Nanobody mutations against an antibiotic biosynthesis monooxygenase

The target is an antibiotic biosynthesis monooxygenase from Rhodobacterales: MKYDADPASIVCLSGELLCSCTDDVAVIKDSLPEHIRLTLDEPGCLSFKVWQTDDALVWRVEESFISSLAFSHHLQRTRASAWWAATEAIPRNYRITGLETSE

The starting nanobody, numbered sequentially along its chain like the target: QVQLVESGGGLVQAGGSLRLSCGASGTLSRFWIVGWYRQASGKQRELVASIKVKGTTIYADSVKGRFTISRDNAKNTVYLQMNSLKPEDTAVYYCKAQYQTADSAADYWGQGTQVTVSS

Backbone model:
């Protein structure tokens, strides 16, 4: 049944946070627990995984949301958060799929 | 390490009901999101329903109103009640639990249980 559970409506984000030094890593470790808690509480969050890789300066991010609207709410909340304030200067290399084409 | 074991699958006629169970060797209350996914032969695995540690639920559009996910922390089990089953619900159903700490994450999957809905 092709109109049920449409994978194309799910928004996926994957990528990296690229620390330049151990101070960046410390900022992530201090700020991430609350960010994780708040993101996992968002009604439209299907999955949210952030972990440090074998390269201590590189963190992987993999997220999914039930819809573009849910993802937009996540971005809005994130940009207003203490997480964003603490980490916005750390470079991100993200890829996003599933966004609705705008009109 | 957490092991997830699904049960309750089987053969049922269209319009019937089944209840799937996902039991864990560890405490499910430590997992932020536990969900059911299904994979029909030759197709990609798709979300059916998920439930968060605080009880918020998400359902795929195709099952909304027919399926209900619930969790019983005392029994360390997540359930999927499937009513008004259709032949297109035929699939292997998998339980998934998502674990996240401050610096690590993991997904745990069960082995799957077959649900077959005959017309």
């Amino acid at each position: 049944m092709k109109y049920d559970a449409d994978p194309a409506s799910i928004v996926c984000l994957s990528g990296e946070l690229l620390c330049s030094c151990t101070d960046d890593v410390a900022v992530i470790k201090d700020s991430l627990p609350e960010h994780i808690r708040l993101t996992l509480d968002e009604p439209g969050c299907l999955s949210f995984k952030v972990w440090q890789t074998d390269d201590a300066l590189v963190w992987r991010v993999e997220e999914s949301f039930i819809s573009s609207l849910a993802f937009s709410h996540h971005l809005q909340r994130t940009r207003a958060s203490a997480w964003w304030a603490a980490t916005e200067a750390i470079p991100r290399n993200y890829r996003i799929t599933g966004l609705e084409t705008s009109e | 390490q957490v092991q997830l074991v699904e049960s309750g699958g089987g053969l049922v006629q269209a319009g019937g009901s089944l209840r799937l169970s996902c039991g864990a060797s560890g405490t499910l209350s430590r997992f932020w999101i536990v969900g059911w996914y299904r994979q029909a032969s030759g197709k990609q695995r798709e979300l059916v329903a998920s439930i968060k540690v605080k009880g918020t639920t998400i359902y795929a559009d195709s099952v909304k109103g027919r399926f209900t996910i619930s969790r019983d922390n005392a029994k360390n089990t997540v359930y999927l009640q499937m009513n008004s089953l259709k032949p297109e619900d035929t699939a292997v159903y998998y339980c998934k639990a998502q674990y996240q700490t401050a610096d690590s994450a993991a997904d745990y999957w069960g082995q799957g249980t077959q649900v077959t809905v005959s017309s």

All structures and binding effects described here are computed predictions, not measurements.

Step 1 changes the binder's I to H at position 58 in CDR2 and Q to L at position 100 in CDR3. This variant is predicted to bind worse than its parent, the starting design. Neither has a reliable modelled pose, so contacts cannot explain the loss, and both mutations are dropped.

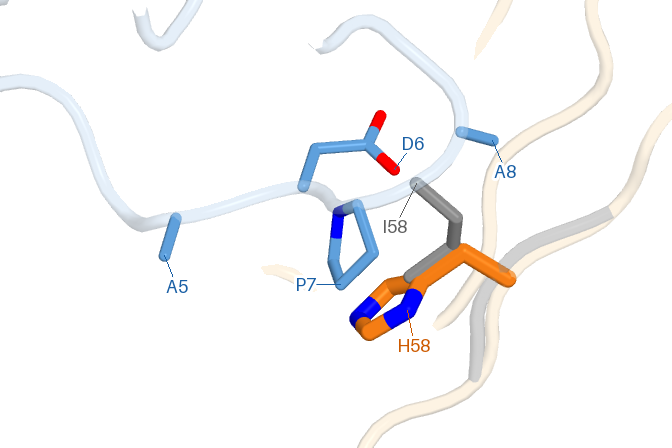
Position 58, I to H, near target A5, D6, P7 and A8, with the old binder laid onto the new pose; old side chains are gray, new ones orange and target residues blue. Here and below, any dashes link polar atoms that lie close in one sampled model; the text counts only contacts that most of the models share.

Step 2 makes A to S at position 102 and S to R at position 104, both in CDR3. Predicted affinity is about flat. A pose does emerge, with the small S102 against P33 in a target helix, but R104 finds no lasting partner. The starting design remains the parent.

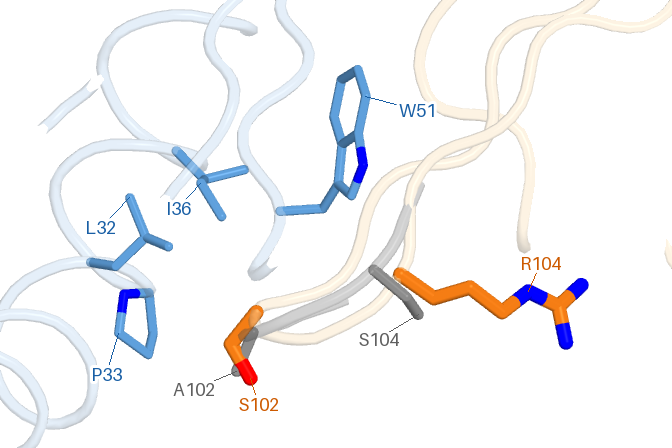
A to S at position 102 and S to R at position 104, with target L32, P33, I36 and W51.

Step 3 pairs I to F at position 33 in CDR1 with Q to L at position 100. The computed effect on binding is unfavorable, and the pose is uncertain before and after. L100 is common to this loss and that of step 1, but it is never tested alone.

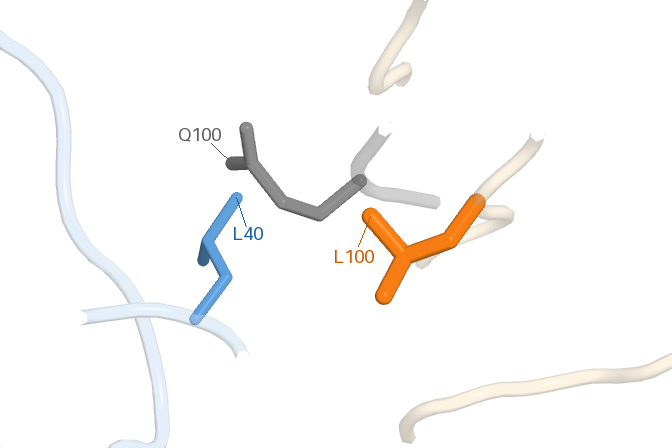
Q to L at position 100 near target L40, with the old binder laid onto the new pose.

Step 4 is K to Y at position 52 in CDR2. Carrying it, the binder is predicted to be impaired relative to the parent. A flexible, positive side chain gives way to a neutral ring, but without a dependable pose for either design, the cause stays open. K52 is retained.

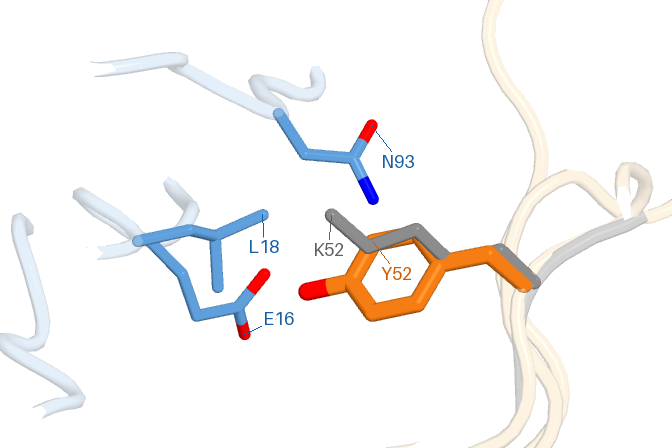
K to Y at position 52 near target E16, L18 and N93, with the old binder laid onto the new pose.

Step 5 brings Y to W at position 59 in CDR2 and D to E at position 107 in CDR3. The pair is predicted to help binding. Where the parent has no settled pose, this variant docks with E107 in a salt bridge to K49 on a target strand, while W59 makes no consistent contact. The extra methylene of glutamate may help it reach the lysine, though the mutations are not separated. This becomes the parent.

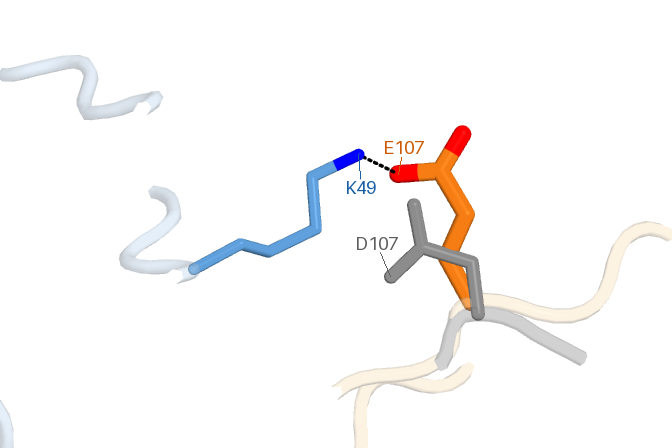
D to E at position 107, with target K49.

Step 6 changes Q to K at position 100 and T to D at position 101, in CDR3. The variant is predicted to bind far worse. In the parent, Q100 lies against target I36 and K49 and hydrogen-bonds to the V50 backbone, while T101 grazes I36 and V50. The variant has no reliable pose. A lysine beside K49 and an acid beside hydrophobic residues are both plausible liabilities.

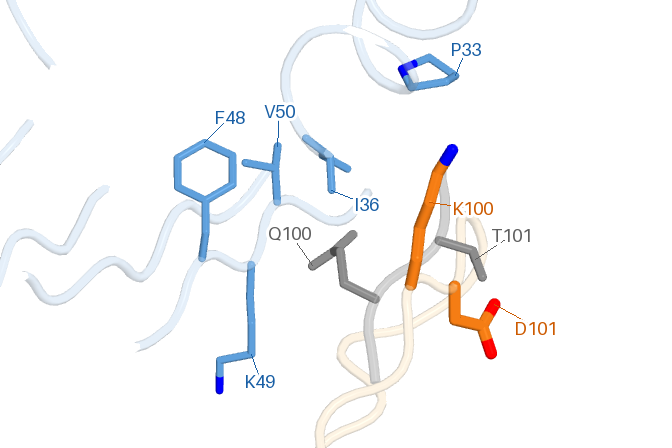
Q to K at position 100 and T to D at position 101, with target P33, I36, F48, K49 and V50.

Step 7 makes Q to T at position 98, A to T at position 102 and E to L at position 107, all in CDR3. Predicted affinity is sharply down, and the pose becomes uncertain. The parent's Q98 rests on target S47, A102 rests on P33, and E107 pairs with K49. Leucine cannot form that salt bridge, although either branched threonine could also contribute.

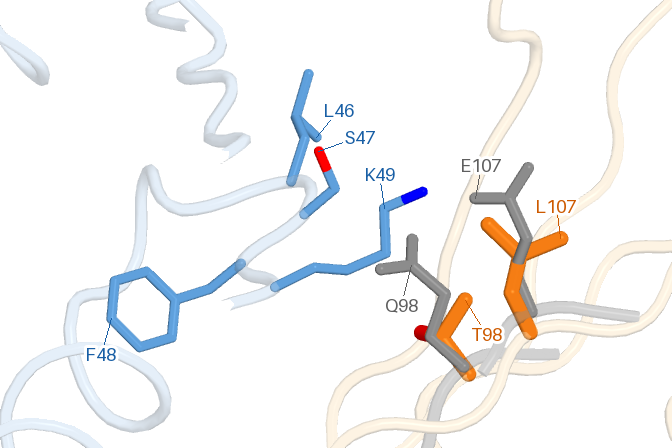
E to L at position 107 and Q to T at position 98, with target L46 to K49 and the variant laid onto the parent's pose.

Step 8 combines I to A at position 58 in CDR2 with Q to E at position 98 and A to V at position 105 in CDR3. The computed effect on binding is favorable. Q98 only packs against target S47, whereas E98 also hydrogen-bonds to it and to the F48 backbone, and lies against K49. V105 extends alanine's contact with K49 to W51. A58 gives up isoleucine's packing on L46 and I66, just brushing L46, and binder framework residue L47 gains contact with target I10. A closer fit of CDR3 along the strand may explain the gain. All three mutations pass into the new parent.

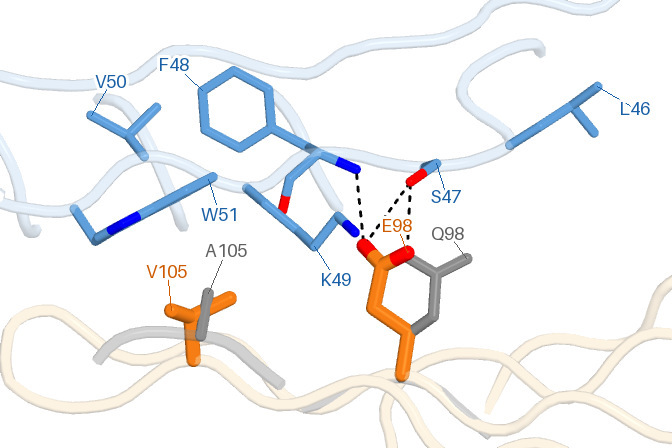
Q to E at position 98 and A to V at position 105, with target L46 to W51.

Step 9 is S to R at position 50 in CDR2. With it, the binder is predicted to be severely impaired. S50 only skims target L46, and the arginine variant has no trustworthy pose. A long, charged side chain probably fits poorly beside that leucine, so the serine stays.

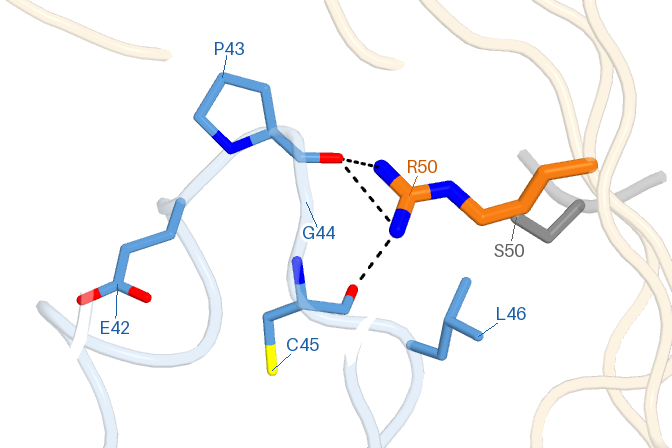
S to R at position 50, with target E42 to L46.

Step 10 takes R to E at position 30 in CDR1. The charge reversal is predicted to help binding, although neither residue holds a contact with the target. Elsewhere, binder D61 no longer sits near the like charge of target D4, and binder K52 loses a hydrogen bond to the C45 backbone. These shifts do not clearly explain the gain. E30 joins the parent.

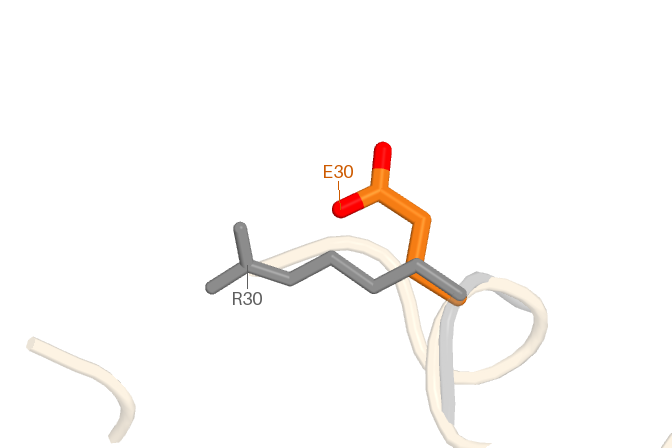
R to E at position 30, with no target residue close enough to draw.

Step 11 changes I to F at position 33 in CDR1, S to N at position 50 in CDR2 and K to G at position 96 in CDR3. The variant is predicted to bind far worse and has no settled pose. All three original residues meet target L46, I33 firmly and the others lightly, with K96 also skimming S47. Reshaping so much around one leucine may spoil its fit.

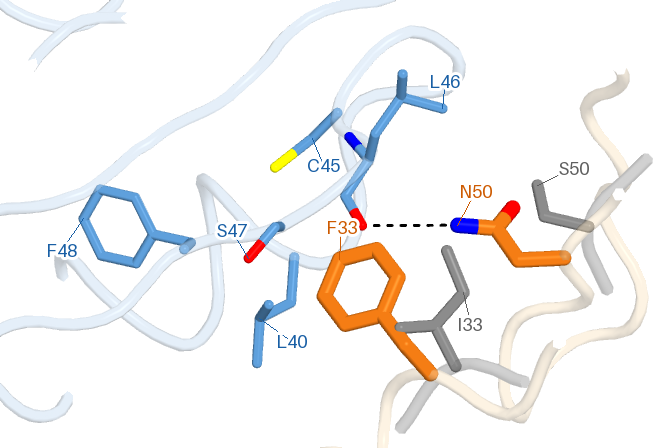
I to F at position 33 and S to N at position 50, with target L40 and C45 to F48.

Step 12 makes S to D at position 50 and T to W at position 56, both in CDR2. Predicted affinity drops steeply, and no reliable pose remains. In the parent, S50 brushes target L46 and T56 sits on P43 in a target loop. Either a charge beside the leucine or a bulky indole against the proline could be responsible.

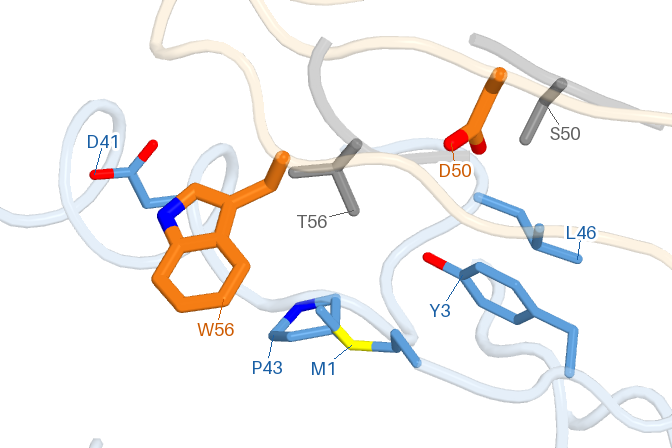
T to W at position 56 and S to D at position 50, with target M1, Y3, D41, P43 and L46.

Step 13 combines E to Q at position 98, V to P at position 105 and E to D at position 107, in CDR3. The computed effect on binding is strongly unfavorable. P105 still touches target K49 and W51, and D107 keeps the salt bridge, though not the packing on K49. Q98 trades the hydrogen bonds to S47 and F48 for one to the L46 backbone. Binder W32 comes off C45, L46 and S47, K52 regains the C45 backbone, and K54 approaches the like charge of target R37. The salt bridge alone appears insufficient to preserve the fit.

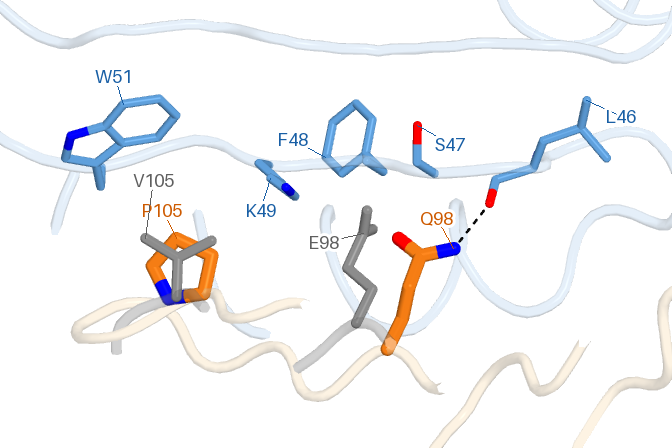
E to Q at position 98 and V to P at position 105, with target L46 to K49 and W51.

Step 14 pairs A to I at position 58 in CDR2 with S to R at position 104 in CDR3. Carrying these, the binder is predicted to be greatly impaired. I58 reaches target P43, G44, L46 and I66, much more than alanine does, while position 104 stays unengaged. But the pose shifts: binder W32 leaves L40, C45 and L46, I33 meets L40, and K54 again nears R37. The larger residue may gain local packing at the expense of W32, though R104 cannot be excluded.

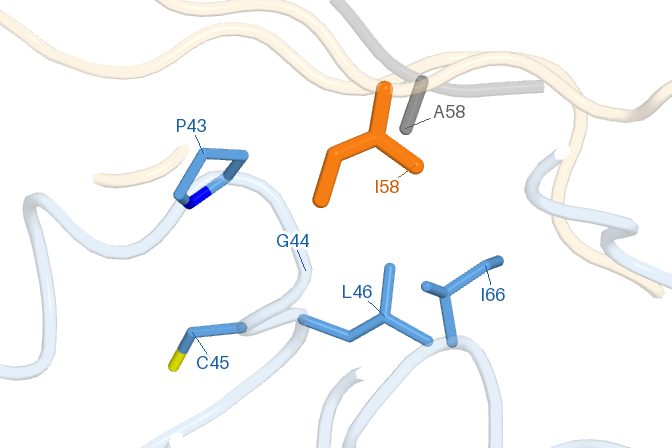
A to I at position 58, with target P43 to L46 and I66.

Step 15 is V to D at position 53 in CDR2. It makes little predicted difference to binding, and is not kept. Neither side chain engages the target. Binder D61 returns to the vicinity of target D4, which suggests that relieving this repulsion is not the main reason for the gain in step 10.

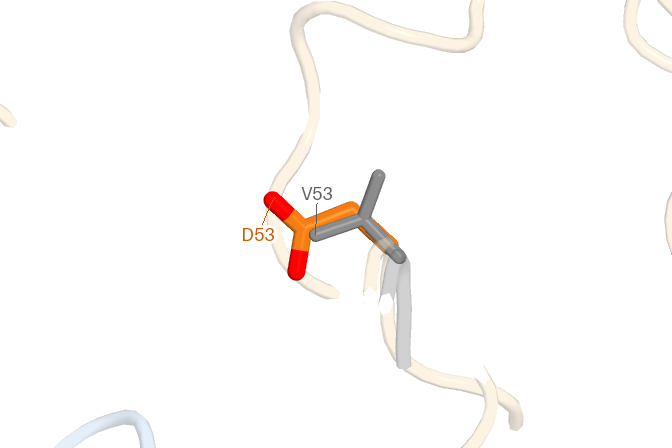
V to D at position 53, with no target residue near enough to show.

Step 16 changes T to S at position 56 in CDR2 and A to V at position 102 in CDR3. The variant is predicted to bind far worse. Serine lacks threonine's methyl group and loses the contact with target P43. V102 rests on P33 as alanine does, and binder L47 picks up target I66. The lost proline contact is the visible cost, but valine may also be awkward against the helix.

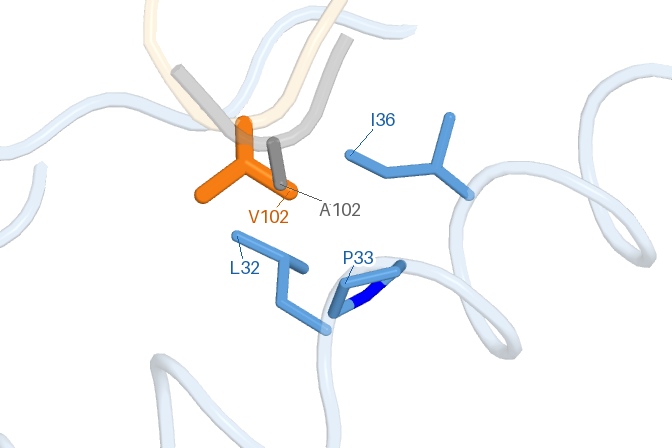
A to V at position 102, with target L32, P33 and I36.

Step 17 makes I to V at position 33 in CDR1, with K to L at position 54 and W to F at position 59 in CDR2. Predicted affinity falls a long way, and the pose is uncertain. The parent's I33 lies on target L46, K54 forms a salt bridge with D41, and W59 grazes I66. Leucine cannot pair with D41, and the other mutations trim hydrophobic side chains, so several causes are possible.

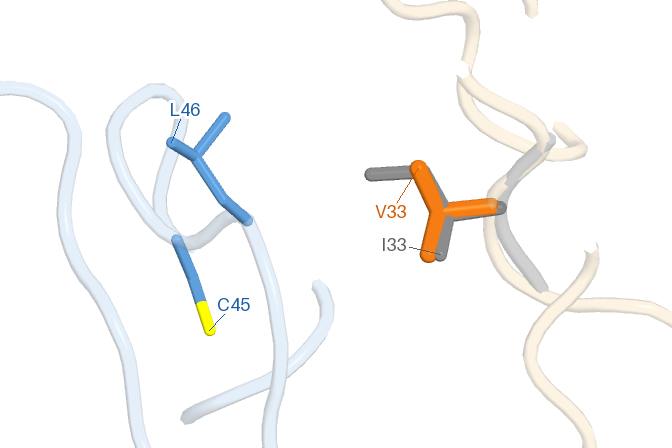
I to V at position 33, with target C45 and L46 and the variant laid onto the parent's pose.

Step 18 pairs S to Y at position 50 with A to S at position 58, in CDR2. The computed effect on binding is unfavorable. Y50 packs on target L46 more fully than serine, but S58 loses alanine's light touch there. Binder T56 comes off P43, while K54 adds packing on D41. Position 50 can therefore hold a large ring in the model, though possibly by displacing CDR2.

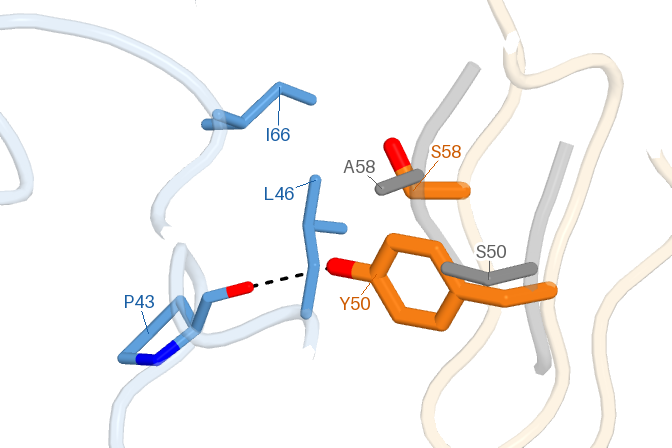
S to Y at position 50 and A to S at position 58, with target P43, L46 and I66.

Step 19 changes K to E at position 96, E to T at position 98 and T to I at position 101, in CDR3. With these, the binder is predicted to be heavily impaired, and it has no dependable pose. The parent's K96 lightly touches target L46 and S47, and T101 skims I36. Threonine is probably too short to reproduce the hydrogen bonds of E98 to S47 and F48, but its share of the loss is unknown.

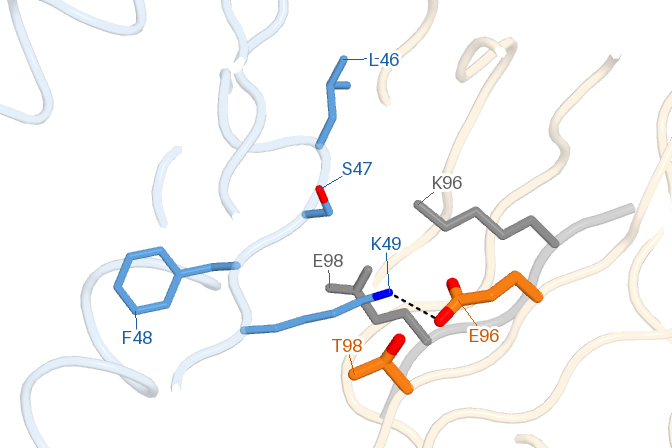
E to T at position 98 and K to E at position 96, with target L46 to K49.

The best design is the one from step 10, with a confidently modelled interface and far better predicted binding than the start. It carries E30, A58, W59, E98, V105 and E107: QVQLVESGGGLVQAGGSLRLSCGASGTLSEFWIVGWYRQASGKQRELVASIKVKGTTAWADSVKGRFTISRDNAKNTVYLQMNSLKPEDTAVYYCKAEYQTADSVAEYWGQGTQVTVSS

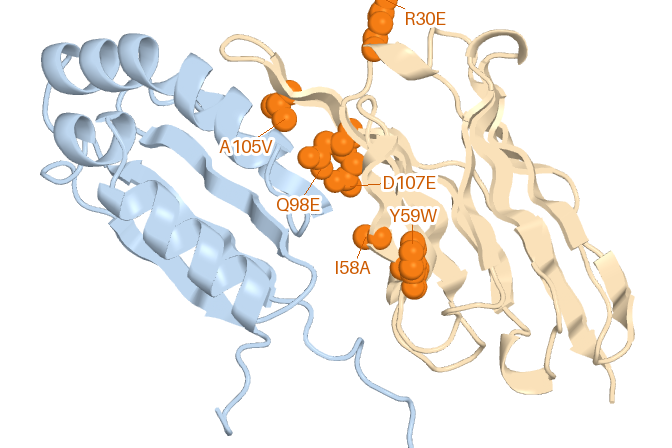
The final complex, with the target pale blue, the binder pale orange and side chains that differ from the start as orange spheres.

The predictions favor a binder whose CDR3 follows the target strand from L46 to W51. They favor glutamate at position 98 for hydrogen bonds to S47 and the F48 backbone, glutamine at 100 for the V50 backbone, valine at 105 against K49 and W51, and glutamate at 107 to pair with K49. A small residue at 102 suits target P33.

Target L46 is the hydrophobic center, covered by binder W32, I33 and L47. In CDR2, the models favor K52 hydrogen-bonding to the backbone of target L40 and E42, K54 pairing with D41, T56 resting on P43, and small residues at 50 and 58. Away from the contacts, they prefer E to R at position 30, for reasons that remain unclear.

The predictions argue against arginine at position 50, against removing the charges that face target K49 and D41, and against added bulk that comes with a loss of the W32 or T56 contacts. Most of these preferences rest on mutations made together, so they support the combination more firmly than any single residue.